# Tuning a minibinder's interface with a Streptomyces RICIN domain

The target was a RICIN domain-containing protein from Streptomyces, possibly a single domain of it.

Target sequence: MNNHSGKCLTVQGASKADNATVNQYRCVGARNQQWAVERGGGDPSLGTLVLRNVNSGKCLTVHGGAAKGARLDQYDCIAGTNQSFSYLPVALRHTPLYAHPLTAKLAVDVQGASTADNAPVILWRDNHNSNQRWDITRHP

The starting minibinder, 88 residues long: SYLIKIIKFFYKMMKTDSIEELKKIEDEAHDEFIKFLEENYYKDDKGIFYKPKKDPKLNRLTARLFRRLLANIDEKIQKLKEEEKKKQ

A model of the two together, with the target as the first chain:
């Protein structure tokens, strides 16, 4: 759940296809808004995770290269760098989701801090604002 | 030593209740964490840090402490934002 809008990461139209867009949408308990948290690649001390969509079995994925404005979609879980995100250790609450490489300082962001349904989910420079912070364990 | 830097960052964050100053401290701590990883971890061809180069117990502890520091700064920012909302 996004900390600014209270909305959920959602695969648009409940698609099961590769490259289907991920946006935010009001949390309705639907399977396309439910994500299984799995351990990501990298050293265990660094807190990486993979998000597998319950509806499609596919993974949250950065479309293209990790750059400002890059869109997020779903794609087959291939243990790709663009499917692995770093989180902070206190809890899966109020956490950023940092893309790789970490040197880019890019976090999963709701574009423009929008509170609207279907607002794009993108990568953006970490600015510590609540539209770049997520509760992962609190929502269906 | 990076452990001394981590302690200094904890001290800085405890001295201030300014959200803007805390964001700056978090940014600086994040940069030091990246510098630490580049120096002390092997990185794969895709940019993921996957294994300490040496001293795995010390380097893993240091990494966990950096992540704890970043989390604590972020928590303080959120707490202060909540306090500002209650005063309005």
């Amino acid at each position: 759940m996004n900390n600014h809008s209270g909305k959920c990461l959602t695969v648009q139209g409940a698609s099961k296809a590769d490259n289907a867009t991920v946006n935010q949408y009001r949390c309705v308990g639907a399977r396309n808004q439910q994500w299984a948290v799995e351990r990501g690649g990298g050293d265990p001390s660094l807190g990486t995770l993979v998000l597998r969509n319950v509806n499609s079995g596919k993974c949250l994925t950065v479309h293209g290269g990790a750059a400002k404005g890059a869109r997020l979609d779903q794609y087959d879980c291939i243990a790709g760098t663009n499917q692995s995100f770093s989180y902070l250790p206190v809890a899966l609450r109020h956490t950023p989701l940092y893309a790789h490489p970490l040197t880019a300082k890019l976090a999963v962001d709701v574009q423009g801090a929008s509170t609207a349904d279907n607002a794009p989910v993108i990568l953006w420079r970490d600015n510590h604002n609540s539209n770049q912070r997520w509760d992962i364990t609190r929502h269906p | 030593s990076y452990l001394i830097k981590i302690i200094k960052f904890f001290y800085k964050m405890m001295k201030t209740d300014s959200i803007e100053e805390l964001k700056k401290i978090e940014d600086e701590a994040h940069d030091e964490f990246i510098k630490f990883l580049e120096e002390n971890y092997y990185k794969d061809d895709k940019g993921i840090f996957y294994k300490p180069k040496k001293d795995p117990k010390l380097n893993r502890l240091t990494a966990r402490l950096f992540r704890r520091l970043l989390a604590n700064i972020d928590e303080k920012i959120q707490k202060l934002k909540e306090e500002e909302k209650k005063k309005q």

The target's site consisted mostly of loops. The binder's second helix ran past the target's His128, Tyr98, Lys105 and Leu102, while a strand and loop met the target's Asp43, Ser45 and Leu46. Its third helix stretched from that patch across the target's Leu88, Pro89 and Val90 to Arg133.

Nothing was measured: all structures and outcomes here were computed. Each mutant was compared with the parent, meaning the best design up to that point.

## The second helix and the neighbouring loop

If isoleucine was put in place of the binder's Lys23 and phenylalanine in place of Glu26, predicted binding went up sharply. Both new side chains still rested against the target's His128, and Phe26 also reached its Leu88, although hydrogen bonds to its His128 and Asn129 were lost. Glu26 had sat near the target's Asp126, so relieving charge repulsion and adding nonpolar contact may both have helped. The pair was carried forward.

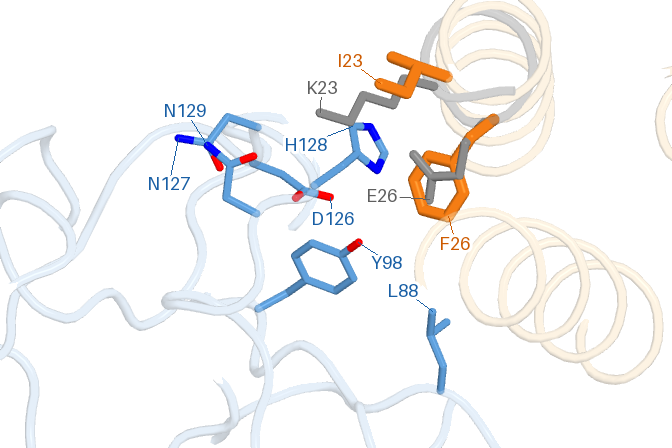
Isoleucine in place of Lys23 and phenylalanine in place of Glu26, with old side chains gray, new ones orange, and target residues including Leu88, Asp126 and His128 blue. These views use one predicted model apiece and draw its polar contacts as dashes; the discussion ignores those that don't recur across predictions.

The next mutant carried asparagine in place of His30 and histidine in place of Tyr50; modelled affinity roughly matched the parent's. His30 had leaned on the target's Tyr98 and Lys105, whereas Asn30 only grazed the lysine. His50 made a backbone hydrogen bond with the target's Asp43, perhaps offsetting that loss. Neither edit was kept.

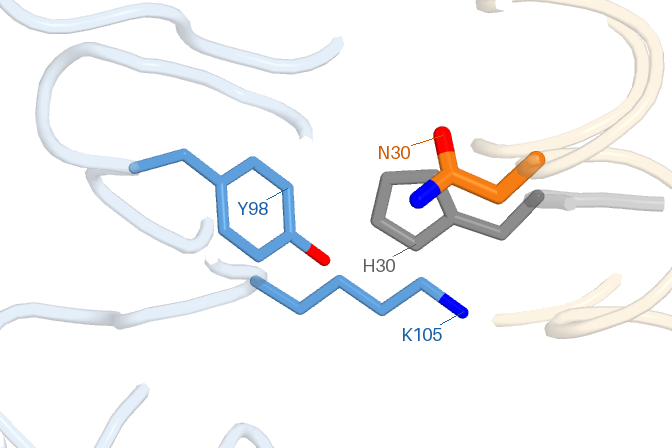
Asparagine in place of His30, beside the target's Tyr98 and Lys105.

The mutant with leucine in place of Met13, methionine in place of Ile48 and serine in place of Asn59 looked like an improvement in the prediction. Met48 kept isoleucine's contacts with the target's Thr81 and His100 and extended to its Gly41 and Gly42. Binder positions 13 and 59 had no lasting target contact before or after, but indirect contributions could not be excluded. All three edits entered the parent.

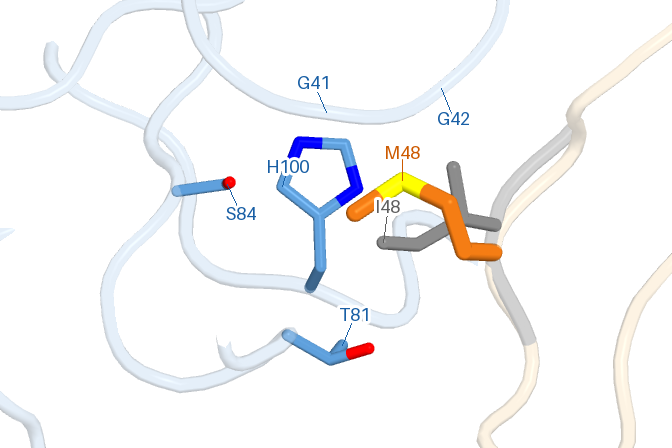
Methionine in place of Ile48, near the target's Gly41, Gly42, Thr81 and His100.

## The two helices across the middle of the site

For predicted binding, glutamine in place of Phe26 with isoleucine in place of Arg67 was harmful. Gln26 hydrogen-bonded to the target's His128, and Ile67 still touched its Leu46 and Pro89. However, isoleucine could not reproduce arginine's hydrogen bonds to the target backbone at Leu46 and Tyr87, a plausible cost. The parent stayed.

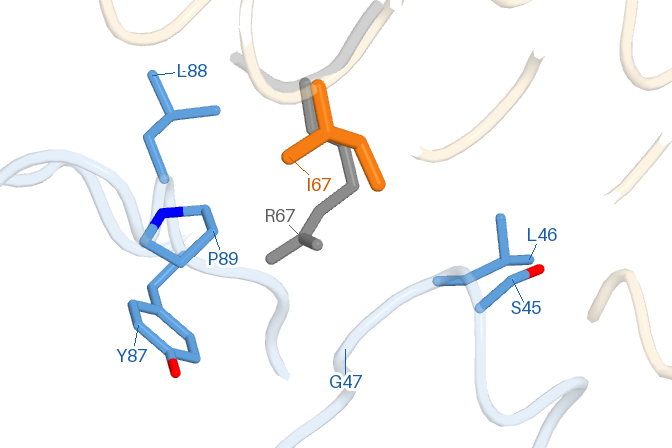
Isoleucine in place of Arg67, facing the target's Leu46, Tyr87 and Pro89.

If the binder took lysine in place of Tyr50, glutamine in place of Ala63 and glycine in place of Arg68, computed binding went down. Gln63 added hydrogen bonds to the target's Ser45 and Leu46, but the binder's Tyr41 lost its own bond to that serine. Binder positions 50 and 68 remained peripheral. Glycine tends to destabilize helices, which may have outweighed the new contacts. The edits were dropped.

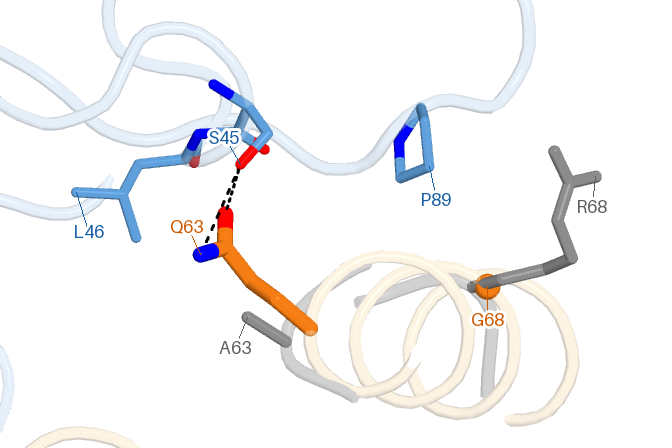
Glutamine in place of Ala63 and glycine in place of Arg68, with the target's Ser45, Leu46 and Pro89.

Another mutant had valine in place of both Phe26 and Arg67; predicted affinity decreased relative to the parent. Val26 scarcely reached the target's His128, and Val67 gave up arginine's backbone hydrogen bonds and its packing against the target's Leu46 and Pro89. Valine was probably too short at one or both positions, and neither edit survived.

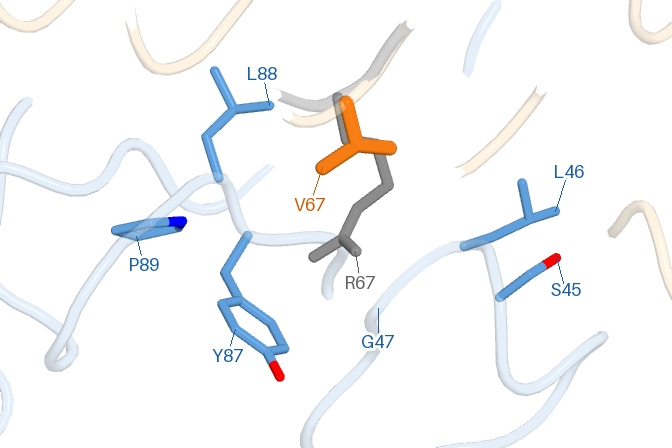
Valine in place of Arg67, opposite the target's Ser45, Leu46, Tyr87 and Leu88.

The mutant with phenylalanine in place of His30 and serine in place of Met48 looked like a step forward in modelled binding. Phe30 kept histidine's contacts with the target's Tyr98 and Lys105 and added its Leu102, which the binder's Ile34 now touched too. Ser48 surrendered most of methionine's packing. The more hydrophobic ring seemed the likelier source of the gain, though it was never tested alone. Both edits joined the parent.

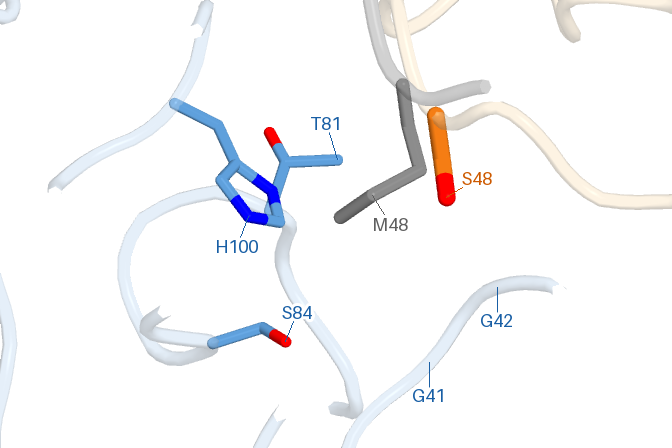
Serine in place of Met48, near the target's Gly41, Gly42 and Thr81.

## The third helix and the strand beside the target's Leu46

For computed binding, isoleucine in place of both Arg68 and Asn72 was detrimental. Before and after, binder position 68 merely brushed the target's Pro89 and position 72 made no stable contact, so their own contacts explained little. The effect may have been indirect, since the binder's Glu75 lost its hold on the target's Val90 and Ala91. The parent was retained.

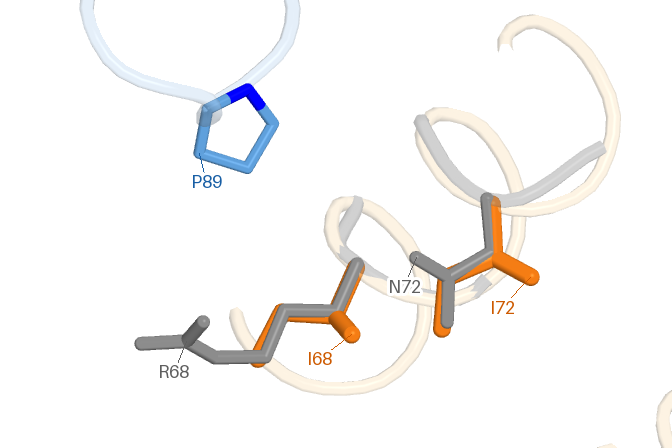
Isoleucine in place of both Arg68 and Asn72, with the target's Pro89.

If valine went in place of Tyr41 and asparagine in place of Arg67, predicted binding fell steeply. Val41 still met the target's Leu46 but lost tyrosine's contact with its Asp43 and hydrogen bond to its Ser45. Asn67 retained only packing on the target's Pro89, and the binder's Phe49 lost its backbone bond to the target's Asp43. The shorter side chains apparently unravelled a hydrogen-bond network, and both were discarded.

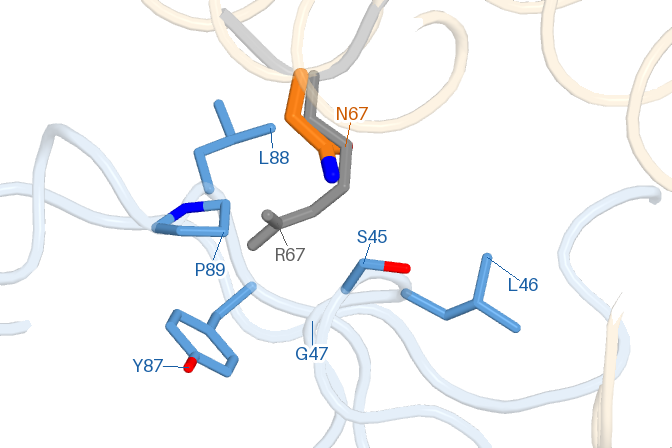
Asparagine in place of Arg67, facing the target's Leu46, Tyr87 and Pro89.

A further mutant combined serine in place of Tyr41, tyrosine in place of Arg67 and phenylalanine in place of Arg68; modelled affinity dropped far below the parent's. Ser41 lost steady contact with the target, and Phe68 hardly engaged it. Tyr67 packed broadly and bonded to the target backbone at Leu46, but no longer at Tyr87. Aromatic bulk seemingly could not repay these losses, and the parent stood.

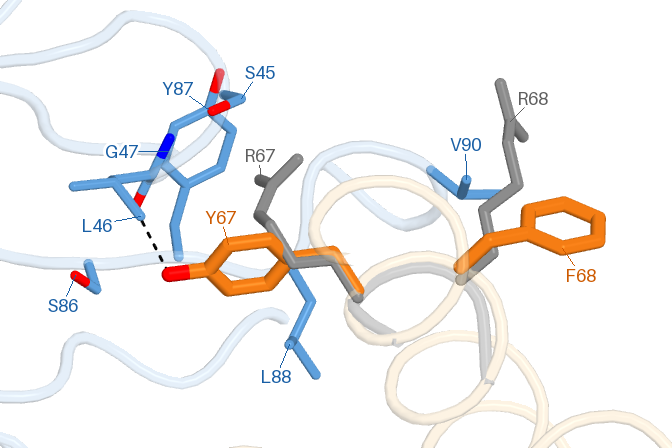
Tyrosine in place of Arg67 and phenylalanine in place of Arg68, near the target's Leu46, Gly47, Leu88 and Val90.

## Along the third helix, toward the target's Val90 and Arg133

The mutant with asparagine in place of Arg64, glutamine in place of Asp74 and tyrosine in place of Lys81 looked like a large step backward in the prediction. Asn64 preserved contact with the target's Ser45. Gln74 still hydrogen-bonded to the target's Arg133 but, being neutral, could not form aspartate's salt bridge. Tyr81 lost lysine's hydrogen bonds to the target's His128 and Asn129. Either loss could have mattered, and no edit was kept.

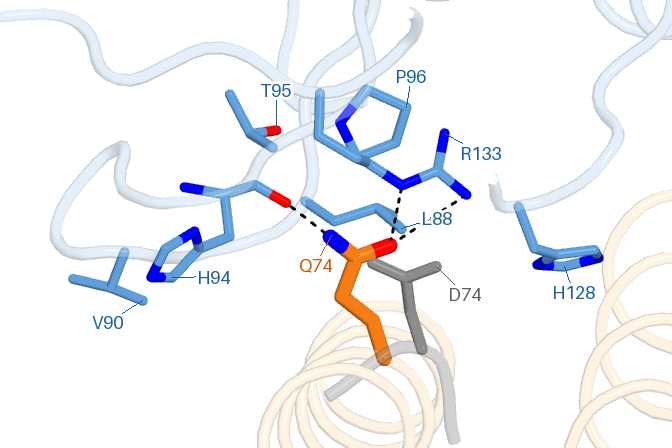
Glutamine in place of Asp74, beside the target's His94 and Arg133.

For modelled binding, histidine in place of Pro52 with leucine in place of Glu75 was unfavorable. Binder position 52 stayed at the fringe of the target's Asp43. Glu75 had lain along the target's Val90, Ala91 and Leu92, hydrogen-bonding to the backbone there, whereas Leu75 only skimmed the valine. Despite its nonpolar side chains, this loop appeared to suit a partner for its backbone. The parent remained.

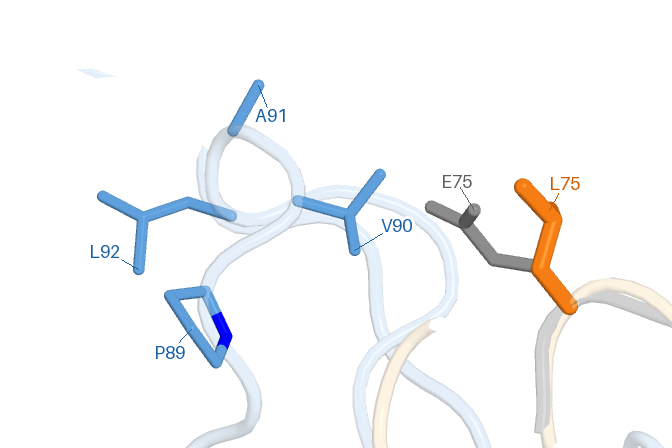
Leucine in place of Glu75, alongside the target's Val90, Ala91 and Leu92.

If leucine was put in place of both Phe26 and Ala71, expected binding went down a long way. Leu26 kept contact with the target's His128 but not its Leu88. Leu71 picked up that leucine, yet the binder's Glu75 came away from the target's Val90 and Ala91. Extra bulk may have wedged the helix off this loop, although losing the ring could also have contributed. Both edits were set aside.

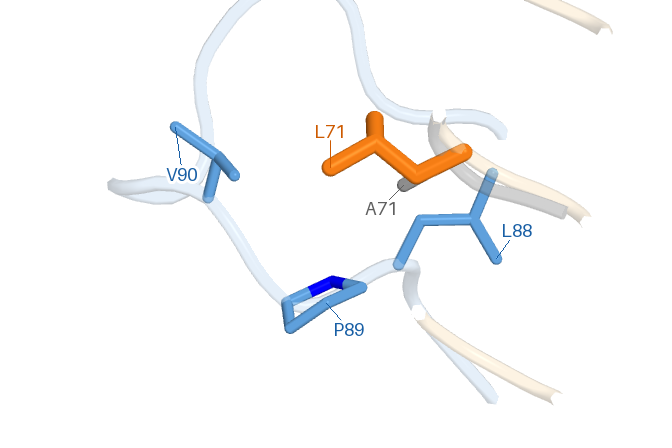
Leucine in place of Ala71, against the target's Leu88, Pro89 and Val90.

The next mutant bore asparagine in place of Phe30, leucine in place of Ala63 and asparagine in place of Ala71; computed affinity decreased. Asn30 lost the ring's packing against the target's Tyr98, Leu102 and Lys105, while Asn71 traded the target's Val90 for its Leu88. Leu63 settled against the target's Ser45 and Leu46, but the binder's Tyr41 let go of both. Lost nonpolar contact was a likely cause, and the parent was unchanged.

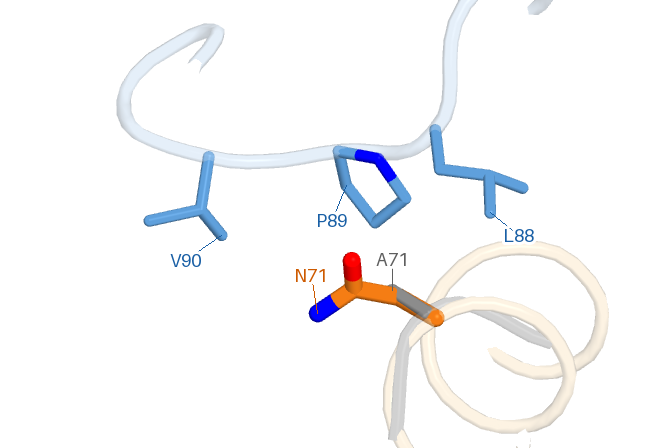
Asparagine in place of Ala71, near the target's Leu88, Pro89 and Val90.

The mutant with leucine in place of Phe26 and glutamate in place of Arg67 looked like a major setback for predicted binding. Leu26 again missed the target's Leu88. Glu67 bonded to the target backbone at Gly47 instead of Leu46 and Tyr87, and the binder's Ala71 slipped off the target's Pro89 and Val90. A carboxylate cannot donate hydrogen bonds to backbone carbonyls as arginine can, which probably contributed. Neither edit was adopted.

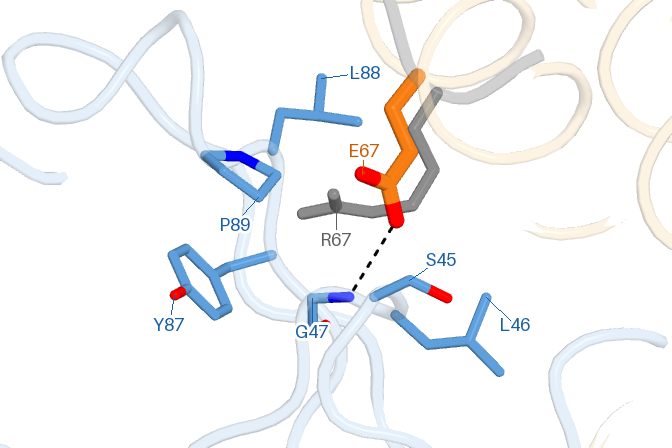
Glutamate in place of Arg67, facing the target's Leu46, Gly47, Tyr87 and Pro89.

For expected binding, glutamate in place of Arg68 with histidine in place of Gln78 was harmful. Binder position 68 still only brushed the target's Pro89, while His78 lost glutamine's hydrogen bond to the target backbone at His128. The binder's Glu75 also released the target's Val90 and Ala91, suggesting a less well seated helix. These edits were left behind.

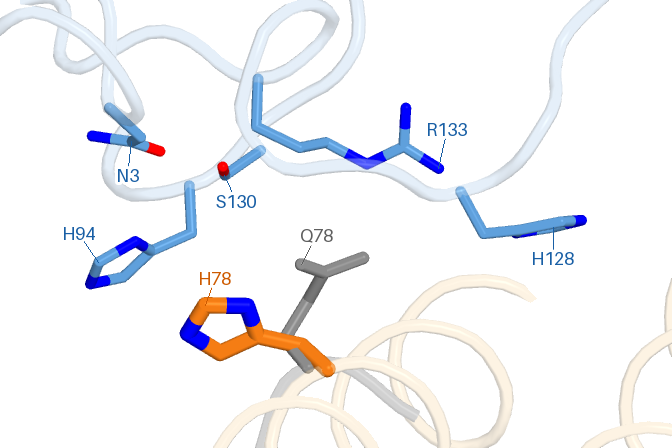
Histidine in place of Gln78, near the target's His94, His128 and Arg133.

## The whole interface

The best design was the parent established when Phe30 and Ser48 were added to the binder's earlier Leu13, Ile23, Phe26 and Ser59. It was predicted to bind far better than the start, with a confidently modelled interface.

Final sequence: SYLIKIIKFFYKLMKTDSIEELIKIFDEAFDEFIKFLEENYYKDDKGSFYKPKKDPKLSRLTARLFRRLLANIDEKIQKLKEEEKKKQ

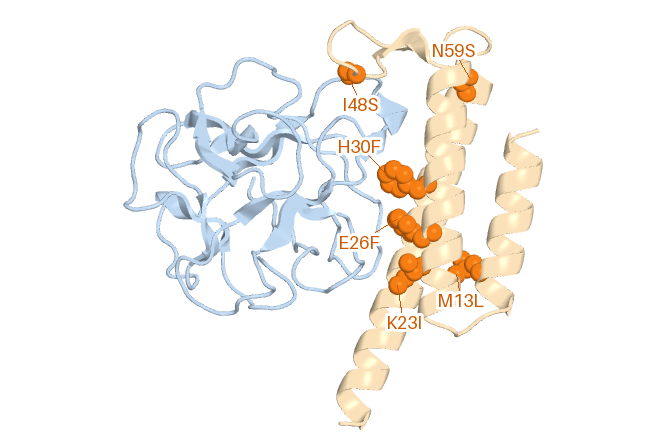
The final complex, with the target pale blue, the binder pale orange and side chains that differ from the start as orange spheres.

The predictions favored a nonpolar face on the binder's second helix: Ile23 and Phe26 against the target's His128, and Phe30 against its Tyr98, Leu102 and Lys105. An acid near the target's Asp126 seemed best avoided. Binder position 48 appeared tolerant, since methionine and serine each featured in a predicted gain.

Elsewhere, they favored polar groups with enough reach. On the binder, that meant Tyr41 for the target's Ser45, Arg67 for its backbone at Leu46 and Tyr87, Asp74 for its Arg133, and Glu75 for its backbone at Ala91 and Leu92. The binder's Gln78 and Lys81 supplied hydrogen bonds around the target's His128 and Asn129.

Because edits always came in groups, these individual roles remained inferences. Still, the predictions argued against replacing the binder's Arg67, shrinking its Phe26, Phe30 or Tyr41, enlarging its Ala71, or neutralizing its Asp74 or Glu75. Even the binder's peripheral Arg68 seemed best left alone, as every mutant that changed it was predicted to bind less well.